The binder covered a largely helical surface of a group 1 truncated hemoglobin from Alphaproteobacteria, where aromatic, leucine and methionine side chains lay beside a loop and several arginines.

Target sequence: MAFIDDIGGKDCLKKVHTKLYDRLLSHPWLKDFFVGVERWVLEDQQTDFMFDLFGGDPKIYCGRMPMRGHQHLFIPEEVFMIRHQLLADSITQCGVSDAHKEHWLRYDLGMMRAIVKKSVDDCEGRYKTEKVLIVPKPD

Starting minibinder, 68 residues: MEEHVRNFIAHAYRMYKRDGDREELEFRIDYLRDQYGDDPELAERLIAEALAAVDANDDEAFYAVLER

The two are predicted to dock like this:
């Protein structure tokens, strides 16, 4: 049985991502990483990506992989780890078991090295006119 | 190989066949170093075999590595 079935299917992903984006879009630092993108797009793309990753069929994700999808964002490790904790909290809030939460978080941590950059110089726009996005830590 | 490791890498291989982004796939294969940290010789053998399968465009060989 695929992990997507273990957690209760795509509906579980949708519920968790609703709570996650509630937290992300109200966070004083992280909210500004999402400027210019509609919330429903973020939730749909992440849900489809995770559906495929967790063993869902038929495969539905058509977007960029994490490295290419985040190449324009200067995301230091501290920001990733804040987001990772907010995901963990969202999973708990939705009543997902501790065992499934731990499993989900292992997938999430596996993406860190594709997303985190050490320097702004490691970032670049995904297309000619896109600028690198830098969000300074708030005071 | 644990199921989440296998699935994490298999997902990337499927996407590599879609878009040709070898860098993203290699990143996912490198996850084996994190998962087999207590047996680095095994990790390097699995990585080398997976990369050889990618170079050969040999799907069967690639999935065989993931079944180990």

The binder's first helix lay against target F49, L53, M65 and Y107, and its second against target M67, R68 and R113. All structures and binding changes were computed by a model, not measured. Each trial modified the best design so far, called the parent.

## Trial 1: R18K

R18K was predicted to be neutral, and the parent was retained. In the first helix, arginine had hydrogen-bonded to the backbone of target Y61 and G63, whereas lysine only grazed that loop. A new hydrogen bond from binder E3 to target H103 may have compensated.

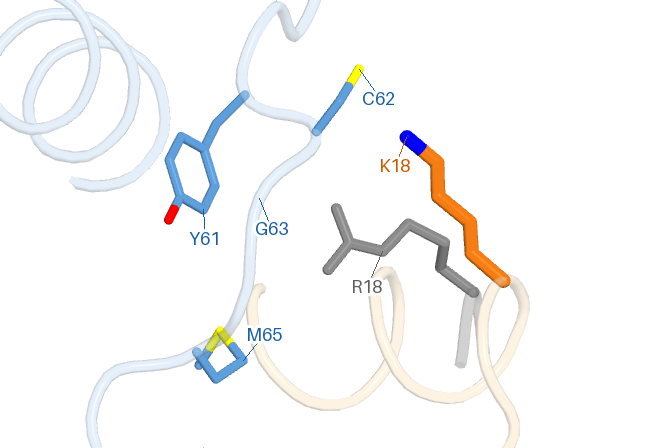
R18K, with the old side chain in gray, the new in orange, and target Y61, C62, G63 and M65 in blue. Each close-up shows one of several predicted models, with close polar atoms joined by dashes; the text follows the consensus of the predictions, so the two can differ.

## Trial 2: E24G

E24G was predicted to be strongly deleterious. This second-helix glutamate had rested on target M65 and M67 and hydrogen-bonded to the M67 backbone. The variant could not be placed reliably, but glycine lacks a side chain for such contacts and tends to loosen helices.

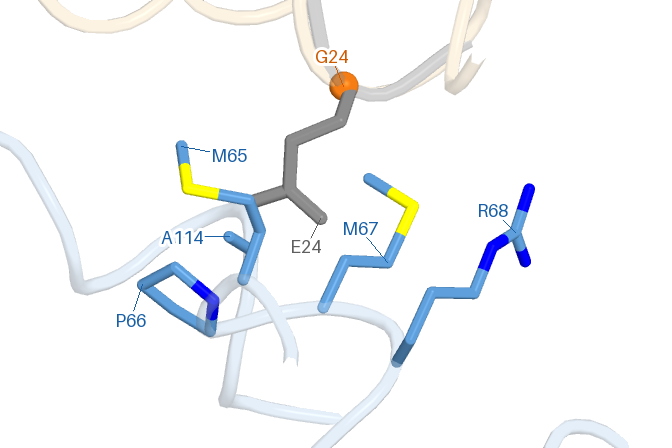
E24G overlaid on the parent's pose, near target M65, M67 and R68.

## Trial 3: E24D and D34E

The calculation disfavored E24D with D34E and gave no dependable geometry. Both charges were conserved, but the shorter D24 may have missed the target M67 backbone, or the longer E34 may have disturbed the salt bridge to target R113.

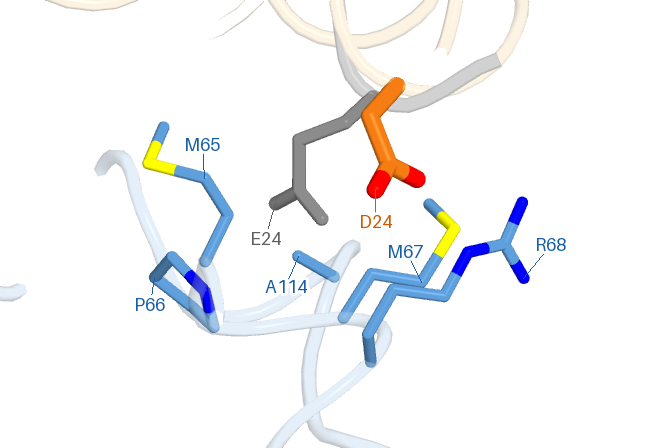
E24D overlaid on the parent's pose, near target M65, M67 and R68.

## Trial 4: H4F and R18S

H4F with R18S was inferior by the score. H4 had lain against target R106 and Y107, and serine was probably too short to replace R18's bonds to the target loop. With the binding mode uncertain, neither mutation could be singled out.

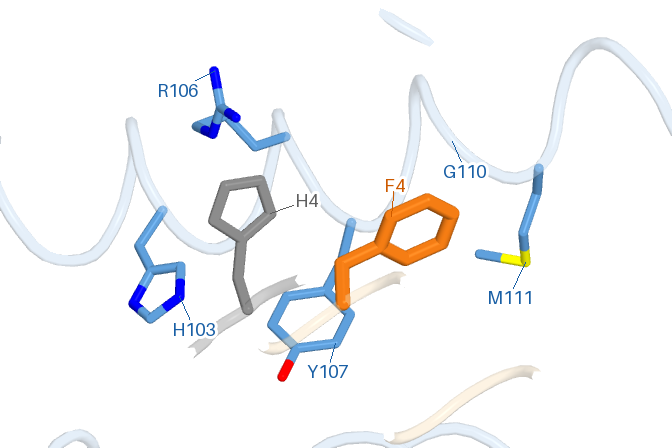
H4F beside target H103, R106 and Y107.

## Trial 5: E24A

E24A was predicted to destabilize the complex greatly, and no reliable arrangement emerged. Because alanine suits helices, this result pointed to lost glutamate contacts with target M65 and M67, beyond any flexibility that glycine had introduced.

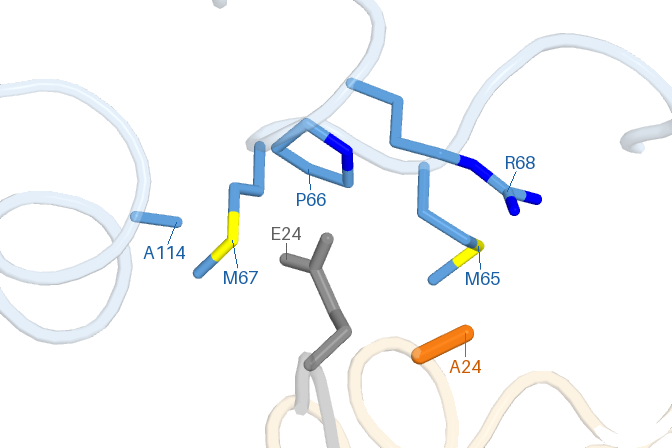
E24A beside target M65, M67 and R68.

## Trial 6: H11D

With H11D, the modelled interface deteriorated sharply. This first-helix histidine had sat among target F49, D52, L53 and M65. Aspartate's position was unresolved, but a negative charge would probably be unwelcome between hydrophobic groups and another carboxylate.

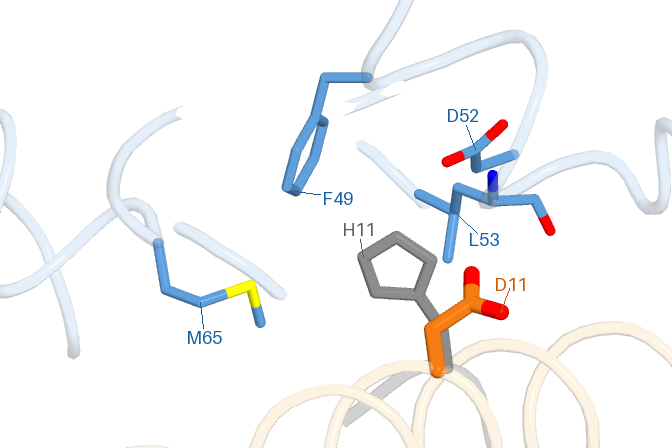
H11D superimposed on the parent's pose, among target F49, D52, L53 and M65.

## Trial 7: H11A

H11A was heavily disfavored by the calculation and yielded no trustworthy pose. Alanine added no charge, so the position apparently also needed enough bulk to reach target F49, L53 and M65.

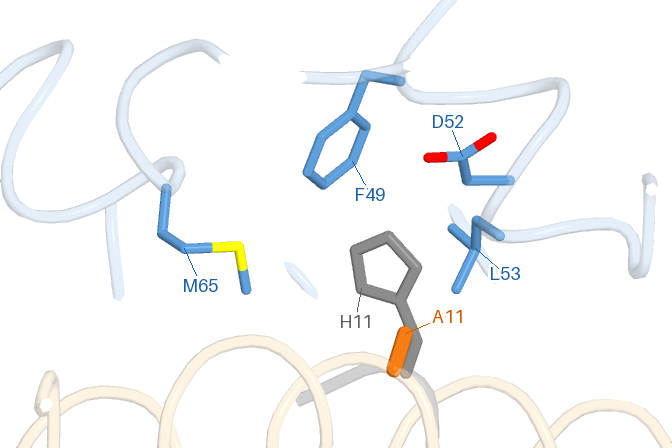
H11A superimposed on the parent's pose, among target F49, D52, L53 and M65.

## Trial 8: D21E and E24L

D21E with E24L was far inferior by the score. D21, in a binder loop, had formed a salt bridge with target R68. The new contacts were undetermined, but leucine at 24 offered bulk without glutamate's hydrogen-bonding ability, which could explain the loss.

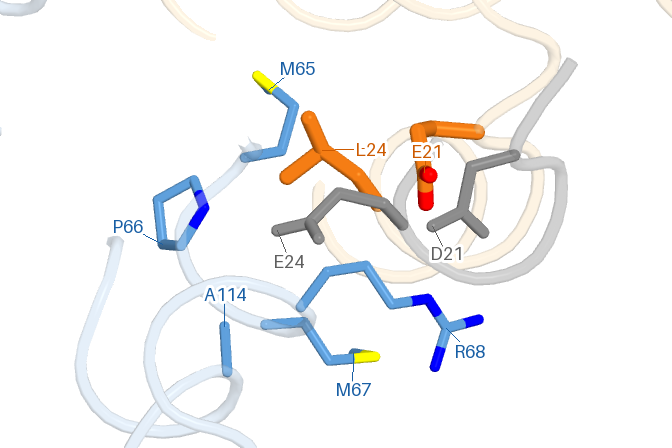
D21E and E24L laid onto the parent's pose, near target M65, M67 and R68.

## Trial 9: D21V and E24S

D21V with E24S was predicted to be highly deleterious, leaving the binder's placement in doubt. Valine could not pair with target R68, and serine probably fell short of the target M67 backbone. Either loss could have contributed.

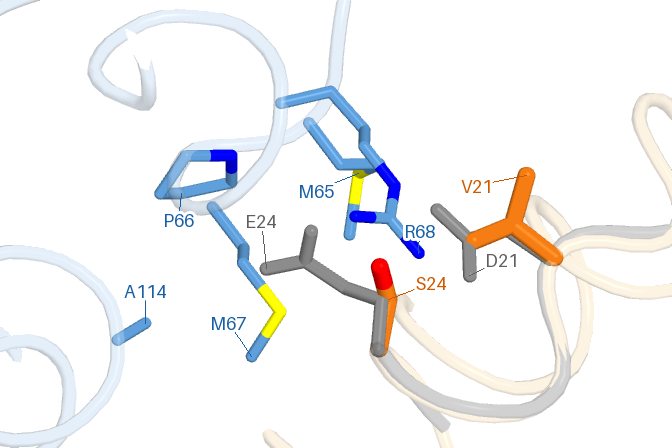
D21V and E24S laid onto the parent's pose, near target M65, M67 and R68.

## Trial 10: E2D and F27Y

The calculation strongly disfavored E2D with F27Y. E2 had only brushed target R106, while F27 in the second helix lay against target M67, R113 and A114. A poorly accommodated tyrosine hydroxyl was the likelier cause, although there was no credible pose or single mutant to confirm it.

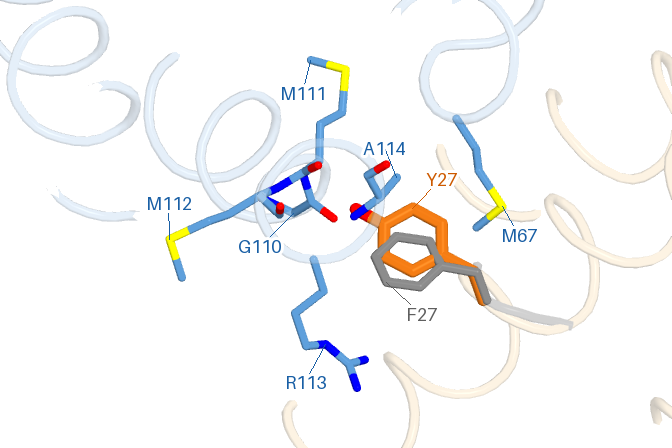
F27Y overlaid on the parent's pose, near target M67, R113 and A114.

## Trial 11: F8W and Y31Q

F8W with Y31Q was predicted to stabilize the complex greatly, and this variant replaced the starting design as parent. In the first helix, F8 had contacted target Y107, G110 and M111. Tryptophan kept the latter two, reached target F49, L53, M65 and P66, and hydrogen-bonded to the Y107 backbone. Its larger ring and NH donor apparently suited a hydrophobic site with an available carbonyl.

In the second helix, Y31's contact with target G110 gave way to a hydrogen bond from Q31 to target R113. Binder R18 also gained contact with target C62. The two mutations' shares of the gain were not separated.

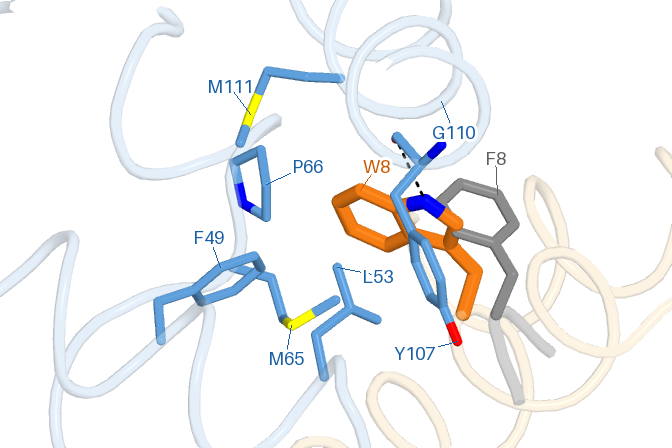
F8W among target F49, L53, M65, P66, Y107, G110 and M111.

## Trial 12: H11L

The modelled interface improved with H11L, which was carried forward alongside W8 and Q31. In the parent, histidine had touched only target F49 and M65; leucine also reached D52 and L53, plausibly fitting this mostly nonpolar patch better. Binder E3 gained a hydrogen bond to target Y107, while R18 lost its bond to target Y61 and its packing against C62.

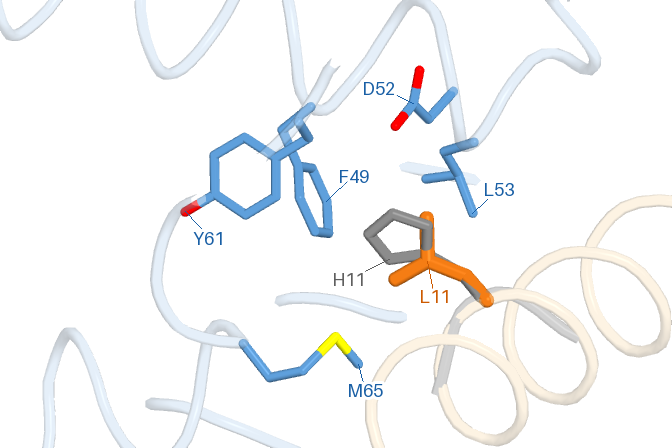
H11L among target F49, D52, L53 and M65.

## Trial 13: D30L

D30L was neutral by the score and was not adopted. Neither side chain at this second-helix position made lasting contact with the target, so the added hydrophobic surface apparently found no partner there.

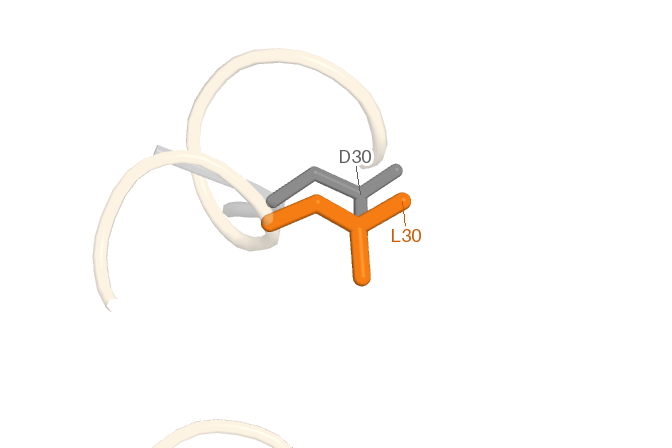
D30L, with no target residue near enough to be shown.

## Trial 14: W8L

W8L was predicted to be severely deleterious. Leucine kept contact with target L53 and G110 but lost F49, P66, M111 and the Y107 backbone bond. Binder N7 and L11 also lost packing, suggesting that tryptophan both filled its site and helped seat its neighbors.

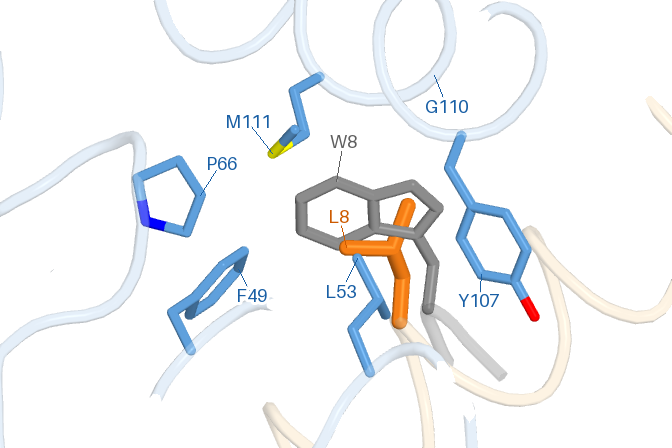
W8L among target F49, L53, P66, Y107, G110 and M111.

## Trial 15: N7Q and M15N

N7Q with M15N was far inferior by the score, with no well-defined binding mode. In the first helix, N7 had hydrogen-bonded to target Y107 and the L53 backbone, and M15 had rested on target M65. A short polar side chain was probably a poor substitute in that methionine pair.

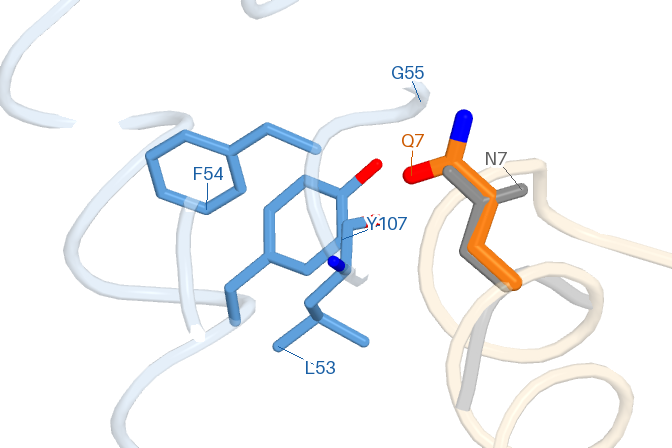
N7Q superimposed on the parent's pose, near target L53, F54, G55 and Y107.

## Trial 16: W8L and M15N

W8L with M15N was predicted to destabilize the complex markedly. L8 again reached only target L53 and G110. N15 kept contact with target M65 and added a hydrogen bond to the G63 backbone, without rescuing the design. Since W8L alone was so costly, M15N's own effect remained unclear.

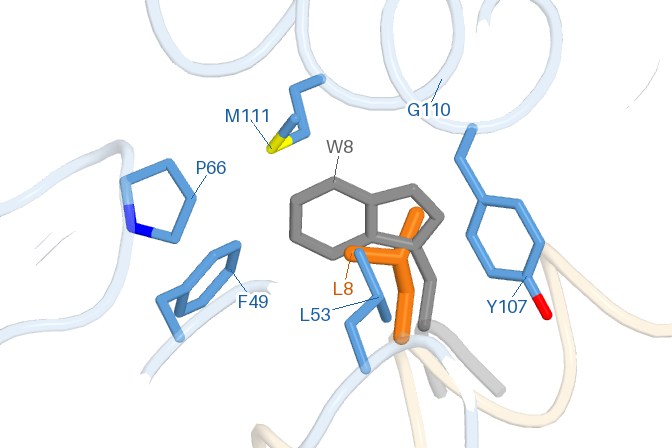
W8L beside target F49, L53, P66 and G110.

## Trial 17: N7Q

N7Q alone was predicted to be neutral, leaving the parent unchanged. Glutamine still lay against target L53 and Y107 but lost both hydrogen bonds, and binder E3 lost its bond to Y107. These bonds therefore seemed dispensable, implicating M15N, alone or in combination, in trial 15.

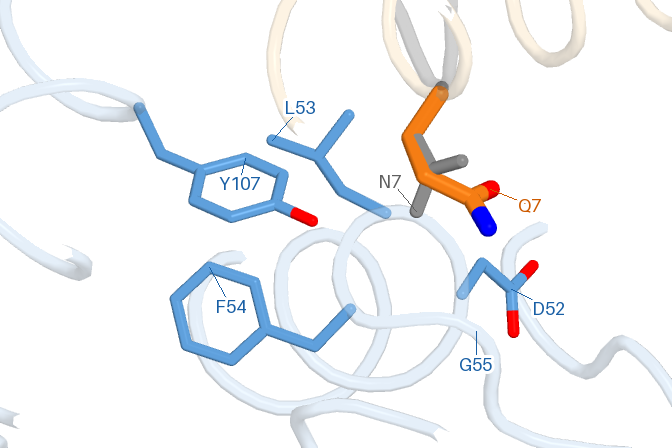
N7Q beside target D52, L53 and Y107.

## Trial 18: W8L and R68Q

The calculation heavily disfavored W8L with R68Q. The binder's own terminal residue 68 made no persistent target contact in either form. L8 again retained only target L53 and G110, so losing tryptophan probably accounted for the result.

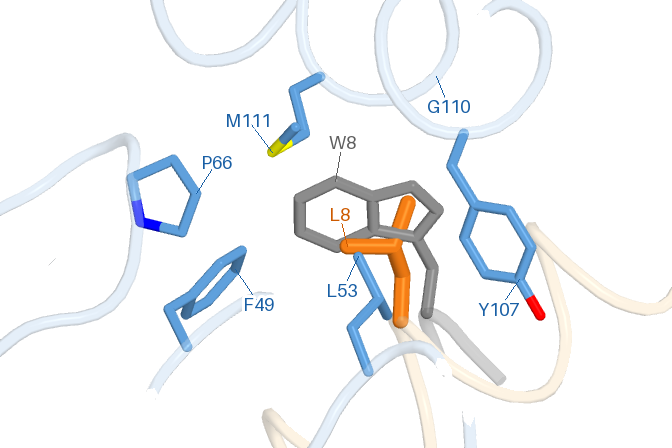
W8L near target L53, Y107, G110 and M111.

## Trial 19: E3H and R14Q

With E3H and R14Q, both in the first helix, the modelled interface deteriorated. H3 only skimmed target H103 and Y107, forfeiting E3's hydrogen bond. Q14 stayed against target K59 and removed a close pairing of positive charges. Binder L11 lost contact with target D52, and R18 rearranged its bonds to the target loop. The contacts did not clearly explain the result, since E3's bond had vanished harmlessly in trial 17.

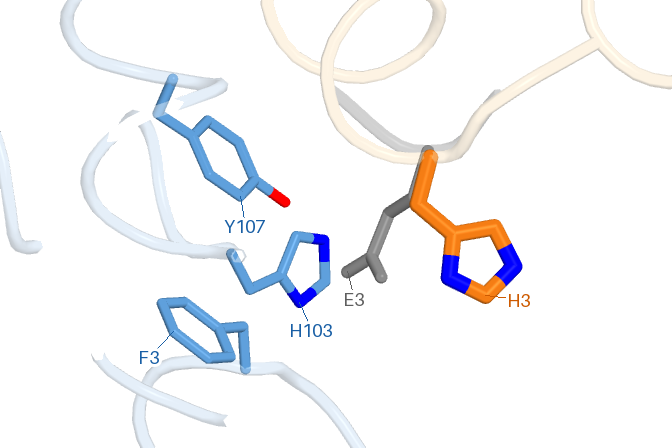
E3H beside target F3, H103 and Y107.

## The final design and the target's preferences

The best design came from trial 12 and carried F8W, H11L and Y31Q. It was far superior to the start by the score, with a confidently predicted interface. Q31's bond to target R113 was no longer evident, while binder R28 hydrogen-bonded to the target G110 backbone.

Final sequence: MEEHVRNWIALAYRMYKRDGDREELEFRIDQLRDQYGDDPELAERLIAEALAAVDANDDEAFYAVLER

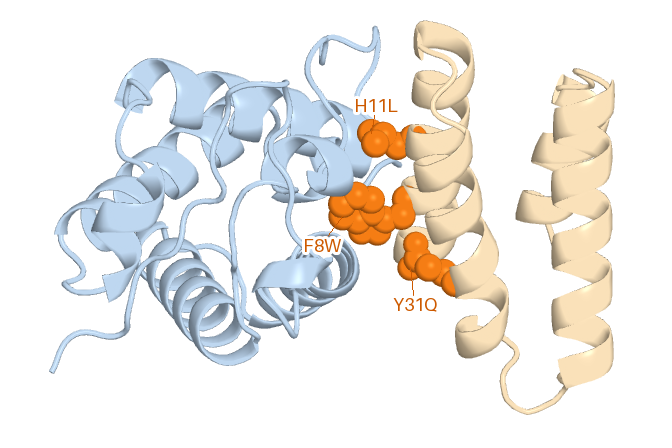
The final complex, with the target in pale blue, the binder in pale orange, and the mutated side chains as orange spheres.

The predictions favored a hydrophobic center on the binder's first helix: tryptophan at 8, spanning target F49, L53, P66 and M111 while bonding to the Y107 backbone, and leucine at 11 against F49, L53 and M65. They also favored glutamate at 24, which reached the backbone of target M67 and R68. Paired mutations gave more tentative support to nonpolar M15 and F27, and to acidic D21 and D34 opposite target R68 and R113.

Glutamine at binder position 7, lysine at 18 and leucine at 30 were tolerated without benefit. The changes to avoid, by these calculations, were shrinking W8 to leucine, placing a tiny or acidic side chain at 11, and replacing E24 with anything shorter or nonpolar.